Interviewer: What is the target?

Designer: A bacterial protein annotated as containing a terminase large subunit gp17-like C-terminal domain. The site is mainly a helical surface with both hydrophobic and charged side chains.

Interviewer: The target sequence is: MIEQHWPRIAGLHCQADGGIAAVWLAHDKDADCVHLYDSCLFRREVLAVVADGIKARGGWVPIAWAPGGKDIVERLLERGLNTLTEPAKDSPALAEAASLEIWERMRSGRFKAARQLTEWLDEFQAFGRREGQVPLDGYPLMSATRHAASMLSWAMRKADRGRRNYPETAIV

The starting nanobody, numbered sequentially rather than by an antibody scheme, is: QVQLQESGGGLVQAGGSLRLSCAVSGISSSDAIMYWYRQAPGKQRELVAIITSSGRKVYADSAKGRFTISRDNTKNTVYLQMDNLKPEDTAVYYCNAFQNFQSYWGQGTQVTVSS

The two are predicted to dock like this:
Amino acid sequence: MIEQHWPRIAGLHCQADGGIAAVWLAHDKDADCVHLYDSCLFRREVLAVVADGIKARGGWVPIAWAPGGKDIVERLLERGLNTLTEPAKDSPALAEAASLEIWERMRSGRFKAARQLTEWLDEFQAFGRREGQVPLDGYPLMSATRHAASMLSWAMRKADRGRRNYPETAIV
Amino acid sequence: QVQLQESGGGLVQAGGSLRLSCAVSGISSSDAIMYWYRQAPGKQRELVAIITSSGRKVYADSAKGRFTISRDNTKNTVYLQMDNLKPEDTAVYYCNAFQNFQSYWGQGTQVTVSS
């Protein structure tokens, strides 16, 4: 069960073939536990359907994204979604480090995925059996997860919805 | 504010040893994944060693058997013990912390191994 006061953030990953992956995280700051409570893989859907699917999961939730999805993100913003103004950084080295932190958190009970998210879990298992460097494509739900996780400081509480989607401050 | 400060670099003859230190402030190094990287002139930065938050250690092939990463939680400091140094180990060595999905870099410390 996700507590209402936990800040939430979504991650969006746009594939070259037009597929769009989304995940939703909630951060229990007291336990420092990240909860992946929803995910969706949109396969060649028109953008209006994608936007409606995201809105159904809370259109107020900030959306992290990566530079390869800029065109889609701009069109989602025009449809009223809360996309972040700055993209998440996405490089092979950062993908490796983020993936390792997710595994370390799972080992210590500080990252949990809802058991009903079968597509996410299937991708996670295949991703965990890989050899060599983390691929930046082919695992869109994992990529969406990394985008949301890397921007976790931008997560927003439901009580704060309707506020600006910039960080609290960058100067102090 | 998170800060990493490397020290312990210098000039050493081939076959010698150095211990690099990375003093960490602003976060607990035991809650982070800690990395050592190095960059030789004209080359890309390369991984040397990792120590995870659970204490698991991973080494690049070039470092295995000669380098040891370790952590002293009471001093919030990470070490790289480098033994049997070779001229090809000459590089700037960087400490990196990854915590809460954020990457933090030190300024680097020069290691020069003379033949």
């Amino acid at each position: 069960m996700i507590e209402q006061h936990w800040p939430r953030i979504a991650g969006l990953h746009c594939q070259a073939d037009g597929g769009i992956a989304a995940v939703w995280l909630a951060h229990d700051k007291d336990a420092d536990c990240v909860h992946l409570y929803d995910s969706c893989l949109f396969r060649r859907e028109v953008l209006a359907v994608v936007a409606d699917g995201i809105k159904a999961r809370g259109g107020w939730v900030p959306i992290a994204w990566a530079p390869g999805g800029k065109d889609i993100v701009e069109r989602l913003l025009e449809r009223g979604l809360n996309t972040l103004t700055e993209p998440a950084k996405d490089s092979p080295a950062l993908a490796e480090a983020a993936s390792l932190e997710i595994w370390e958190r799972m080992r210590s009970g500080r990252f949990k995925a809802a058991r009903q998210l079968t597509e996410w879990l299937d991708e996670f298992q295949a991703f965990g059996r890989r050899e060599g460097q983390v691929p930046l494509d082919g695992y869109p739900l994992m990529s969406a997860t990394r985008h949301a996780a890397s921007m976790l400081s931008w997560a927003m509480r439901k009580a704060d919805r309707g506020r600006r989607n910039y960080p609290e401050t960058a100067i102090v | 504010q998170v800060q990493l400060q490397e020290s312990g670099g210098g000039l050493v003859q081939a076959g010698g040893s150095l211990r690099l230190s990375c003093a960490v402030s602003g976060i607990s190094s035991s809650d982070a994944i800690m990395y050592w990287y190095r960059q030789a002139p004209g080359k890309q930065r390369e991984l040397v060693a990792i120590i995870t938050s659970s204490g698991r250690k991973v080494y690049a092939d070039s470092a295995k058997g000669r380098f040891t990463i370790s952590r002293d939680n009471t001093k919030n400091t990470v070490y790289l013990q480098m033994d049997n140094l070779k001229p090809e180990d000459t590089a700037v060595y960087y400490c990196n912390a990854f915590q809460n999905f954020q990457s933090y870099w030190g300024q680097g410390t020069q290691v020069t191994v003379s033949s």

How do they meet?

Designer: The binder's CDR2 gathers around target Glu104, CDR1 rests on target Ala97, Leu100 and Glu101, and CDR3 reaches from target Ala97 to Ser150. All structures and binding changes here are computed, not measured in a lab. Each mutant is compared with the reference, the best design so far.

Interviewer: What happens with leucine in place of binder Thr52?

Designer: Predicted affinity decreases sharply. This CDR2 threonine sits against target Glu104, and the mutant has no reliable pose. A larger, nonpolar side chain may suit that carboxylate poorly.

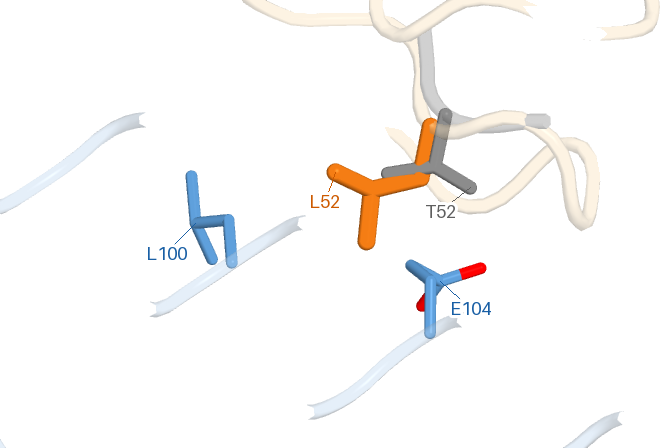
Leucine in place of Thr52 near target Leu100 and Glu104, with the old side chain gray, the new one orange and target residues blue. Dashes in these pictures mark polar contacts in a single prediction; only those that persist from model to model count as bonds in the text.

Interviewer: And glutamate in place of Ser54, along the same loop?

Designer: Computed binding goes down. Serine hydrogen-bonds to target Glu104 through both backbone and side chain. Glutamate trades those bonds for a salt bridge with target Arg107, and binder Arg56 loses its bridge to Glu104. The new pairing apparently cannot repay the losses.

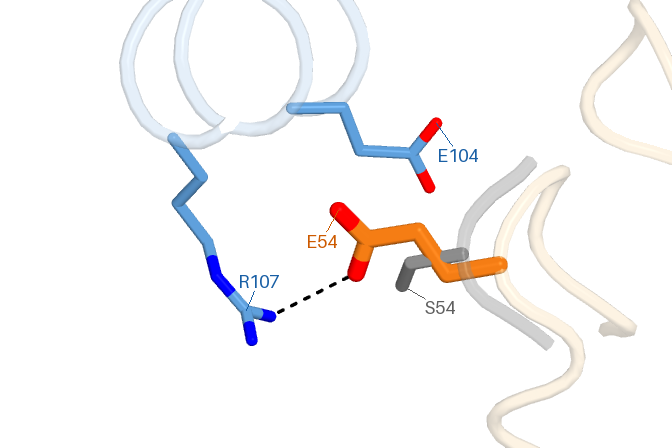
Glutamate in place of Ser54, with target Glu104 and Arg107.

Interviewer: How about tyrosine in place of both Ser54 and Phe101?

Designer: The pair is predicted to diminish binding greatly. No convincing pose remains. Besides Ser54's bonds, this puts at risk the fit of CDR3's Phe101 against target Ala98, Glu101, Ile102, Arg105 and Ala149. Either swap could be responsible.

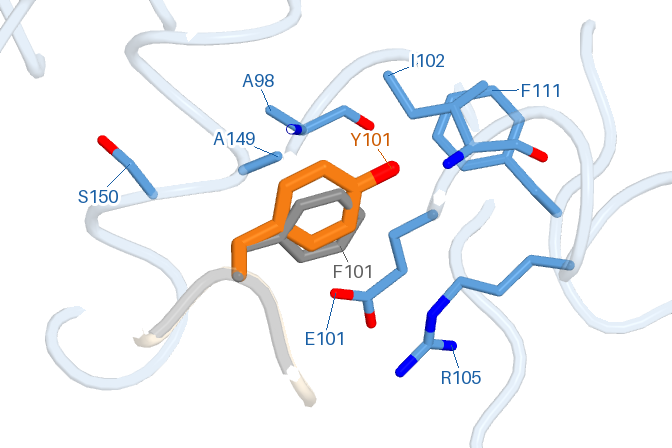
Tyrosine in place of Phe101, laid onto the earlier pose, with target residues including Ala98, Ile102 and Ala149.

Interviewer: What does histidine in place of Phe101 do?

Designer: Predicted affinity decreases steeply, and the binder cannot be placed with confidence. Histidine is smaller and more polar, so I infer that this largely nonpolar pocket prefers a plain hydrocarbon ring.

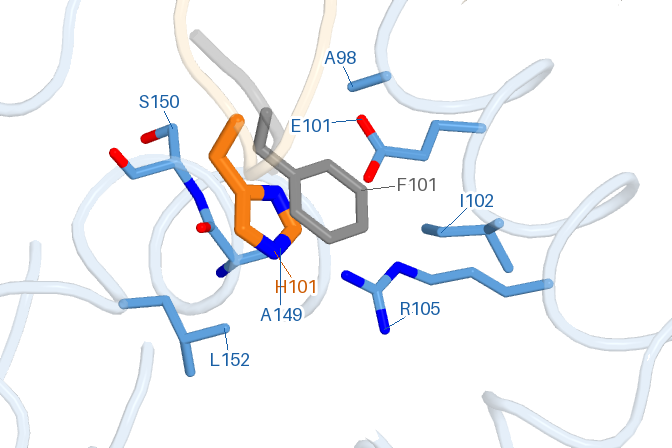
Histidine in place of Phe101, laid onto the earlier pose, with target residues including Ile102, Arg105 and Ala149.

Interviewer: Take isoleucine in place of Ser53.

Designer: Computed binding goes down a long way. This CDR2 serine also hydrogen-bonds to target Glu104, and the mutant's pose is uncertain. Isoleucine removes the hydroxyl and adds branched bulk, and either might disrupt the fit.

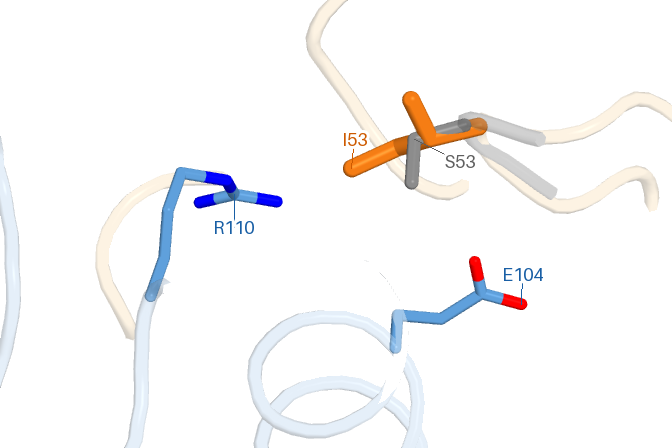
Isoleucine in place of Ser53, with target Glu104 and Arg110.

Interviewer: In CDR1, what about leucine in place of Asp31?

Designer: That is predicted to boost binding greatly, and the mutant becomes the reference. Neither side chain touches the target consistently, and binder Arg56 even loses its salt bridge to target Glu104, so the contacts don't explain the gain. Removing a negative charge or reshaping the loop might contribute.

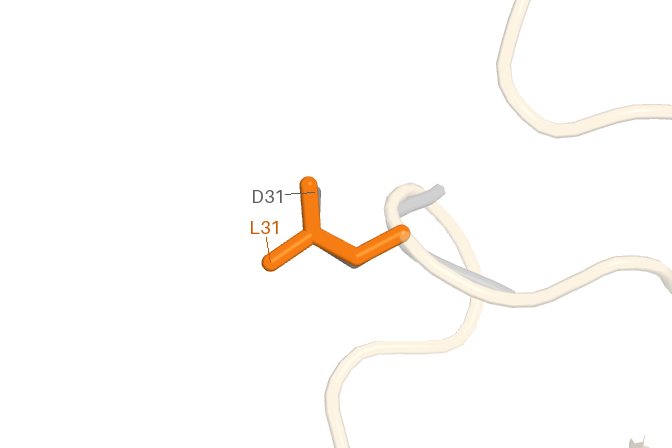
Leucine in place of Asp31, with no target residue close enough to draw.

Interviewer: And lysine in place of Phe98?

Designer: Predicted affinity decreases drastically. This CDR3 ring covers target Ala97, Ala98 and Glu101, while the lysine mutant finds no dependable pose. Alanines leave a flat, nonpolar patch on a helix, which a broad ring probably covers better than a flexible, charged chain.

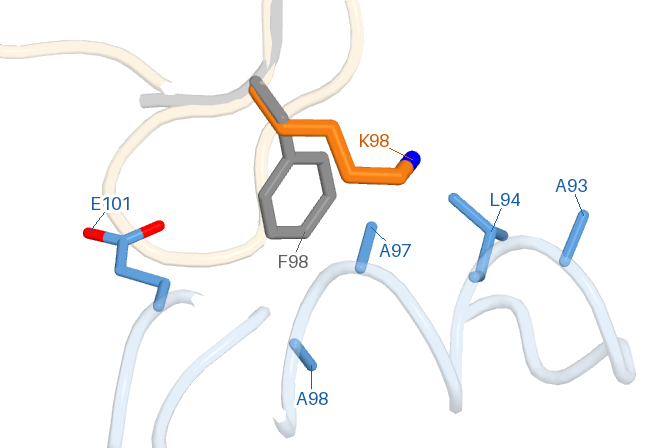
Lysine in place of Phe98, laid onto the earlier pose, with target residues including Ala97, Ala98 and Glu101.

Interviewer: Suppose we combine leucine in place of Thr52 with aspartate in place of Ser54.

Designer: Computed binding goes down. Leucine keeps the packing that threonine has here against target Leu100 and Glu104, so it can fit, but drops the hydrogen bond to Glu104. Aspartate gives up serine's bonds and puts a negative charge beside Glu104. Its salt bridge to target Arg107 and a new backbone bond from binder Ser53 to Glu104 seem insufficient compensation, though the two swaps can't be weighed separately.

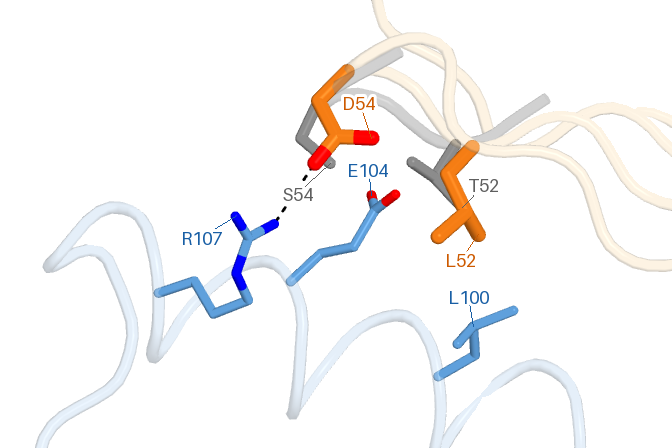
Leucine in place of Thr52 and aspartate in place of Ser54, with target Leu100, Glu104 and Arg107.

Interviewer: What about tyrosine in place of Phe101 alone?

Designer: It is predicted to diminish binding severely. No trustworthy pose emerges, although just a hydroxyl is added. As with histidine, the pocket around target Ile102 and Ala149 seems to resist a polar group, and it may also lack room.

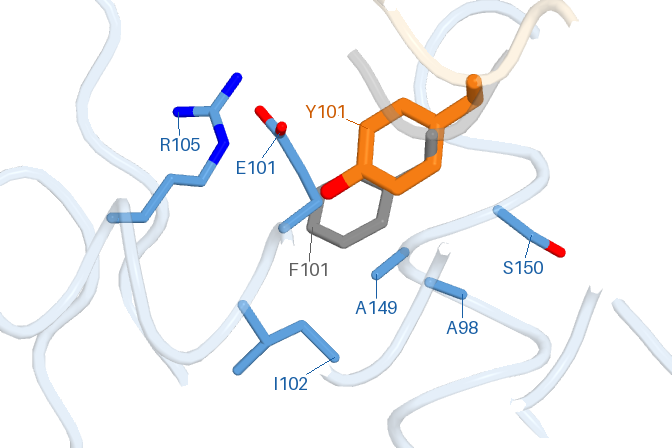
Tyrosine in place of Phe101, with target residues including Ala98, Ile102 and Ala149.

Interviewer: Also in CDR3, how do arginine in place of Gln99 and proline in place of Ser103 fare together?

Designer: Predicted affinity increases, and both join Leu31 in the reference. Glutamine only brushes target Glu101, whereas arginine forms a salt bridge with target Asp32, despite lying near the positive charges of target Arg105 and Arg110. Proline turns serine's glancing contact with target Leu94 into real packing and may stiffen the loop. The credit belongs to the pair.

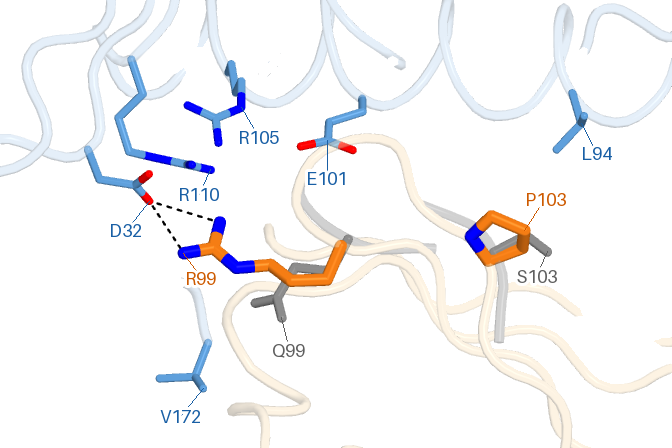
Arginine in place of Gln99 and proline in place of Ser103, with target residues including Asp32, Leu94, Arg105 and Arg110.

Interviewer: Then lysine in place of that Pro103?

Designer: Computed binding goes down markedly. Both residues lie against target Leu94, so the contacts alone don't account for it. Lysine may loosen the backbone or bring an unwelcome charge to a hydrophobic spot.

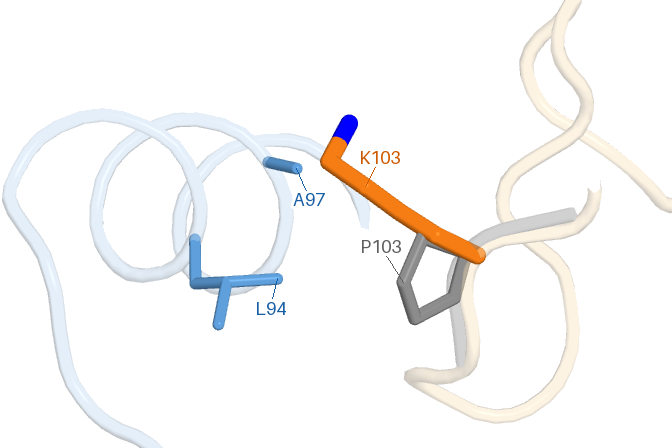
Lysine in place of Pro103, with target Leu94 and Ala97.

Interviewer: What comes of isoleucine in place of Tyr35?

Designer: There is a large decrease in predicted affinity. In the reference this CDR1 tyrosine just grazes target Ala97 and Leu100. Isoleucine grazes only Ala97, while binder Tyr37 gains packing on target Ala93. Such small changes explain little, but the ring may support neighboring binder residues.

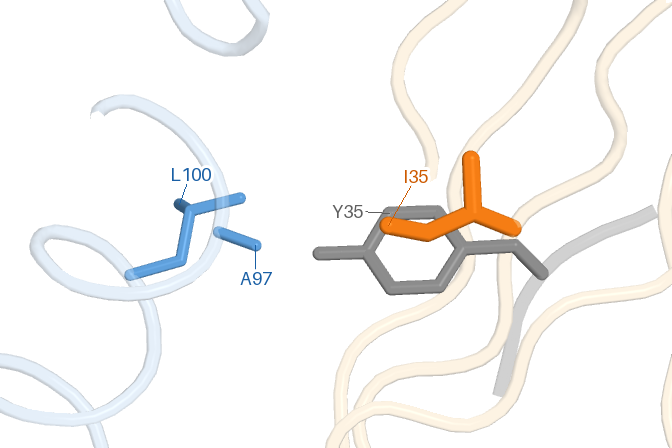
Isoleucine in place of Tyr35, with target Ala97 and Leu100.

Interviewer: And arginine in place of Thr52?

Designer: The swap is predicted to diminish binding. Arginine replaces threonine's hydrogen bond to target Glu104 with a salt bridge and packs against target Leu100, while binder Ile33 gains contact with Glu104. But the new charge lies near target Arg107, and binder Ser54 loses a hydrogen bond to Glu104. Together with the leucine mutants, this suggests a small hydroxyl side chain serves the network best.

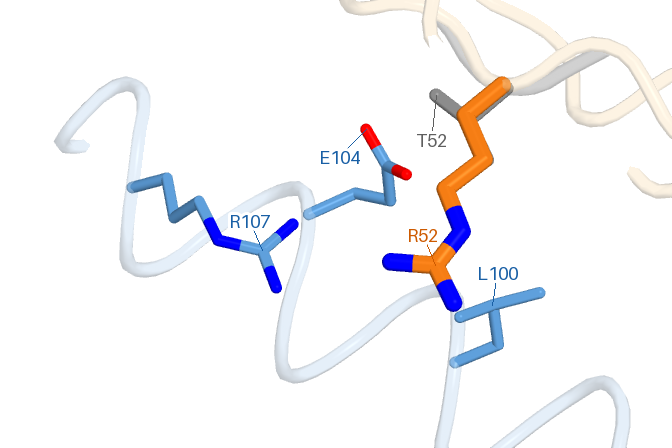
Arginine in place of Thr52, with target Leu100, Glu104 and Arg107.

Interviewer: How about glutamate in place of Tyr35 with valine in place of Phe98?

Designer: Computed binding goes down heavily, leaving no credible pose. Both rings beside target Ala97 disappear, one for a charge and one for a smaller hydrophobic group. Lost coverage of the helix is a plausible cause, but I can't apportion it between them.

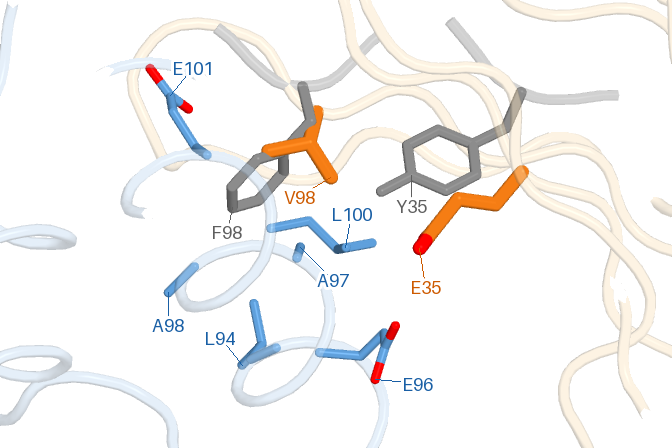
Glutamate in place of Tyr35 and valine in place of Phe98, with target residues including Ala97, Ala98, Leu100 and Glu101.

Interviewer: What does phenylalanine in place of Ser29 do?

Designer: Predicted affinity increases, making this the reference. Neither residue holds a lasting contact with the target, so any effect is presumably indirect, perhaps through the shape of CDR1.

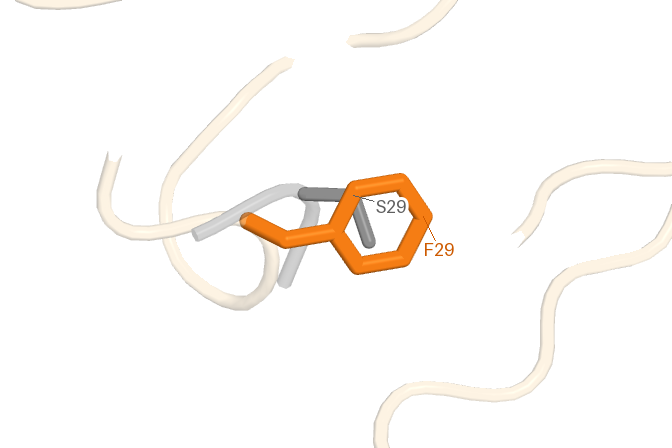
Phenylalanine in place of Ser29, with no target residue close enough to draw.

Interviewer: Which design is best overall?

Designer: That one, carrying Phe29, Leu31, Arg99 and Pro103. Its modelled interface is confident, and its predicted binding is far better than at the start. The sequence is: QVQLQESGGGLVQAGGSLRLSCAVSGISFSLAIMYWYRQAPGKQRELVAIITSSGRKVYADSAKGRFTISRDNTKNTVYLQMDNLKPEDTAVYYCNAFRNFQPYWGQGTQVTVSS

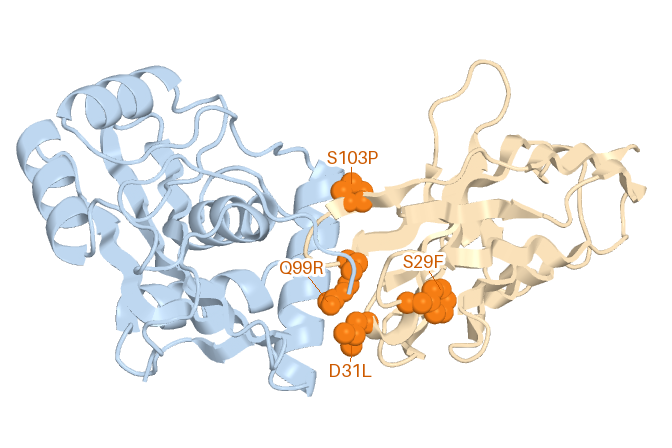
The final complex, with the target pale blue, the binder pale orange and side chains that differ from the start as orange spheres.

Interviewer: So what does this target want from a binder?

Designer: The predictions favor small hydroxyl side chains at binder positions 52, 53 and 54, all hydrogen-bonding to target Glu104. They favor phenylalanine at 98, over target Ala97 and Ala98, and at 101, in the pocket by target Ile102 and Ala149, with tyrosine kept at 35. Binder Arg99 and Pro103 help as a pair, reaching target Asp32 and Leu94, and hydrophobic residues at 29 and 31 help without steady contact.

They disfavor bulk or charge in the CDR2 trio, even when it brings a salt bridge, along with polar rings at 101, lysine at 98 or 103, and the loss of either ring beside target Ala97.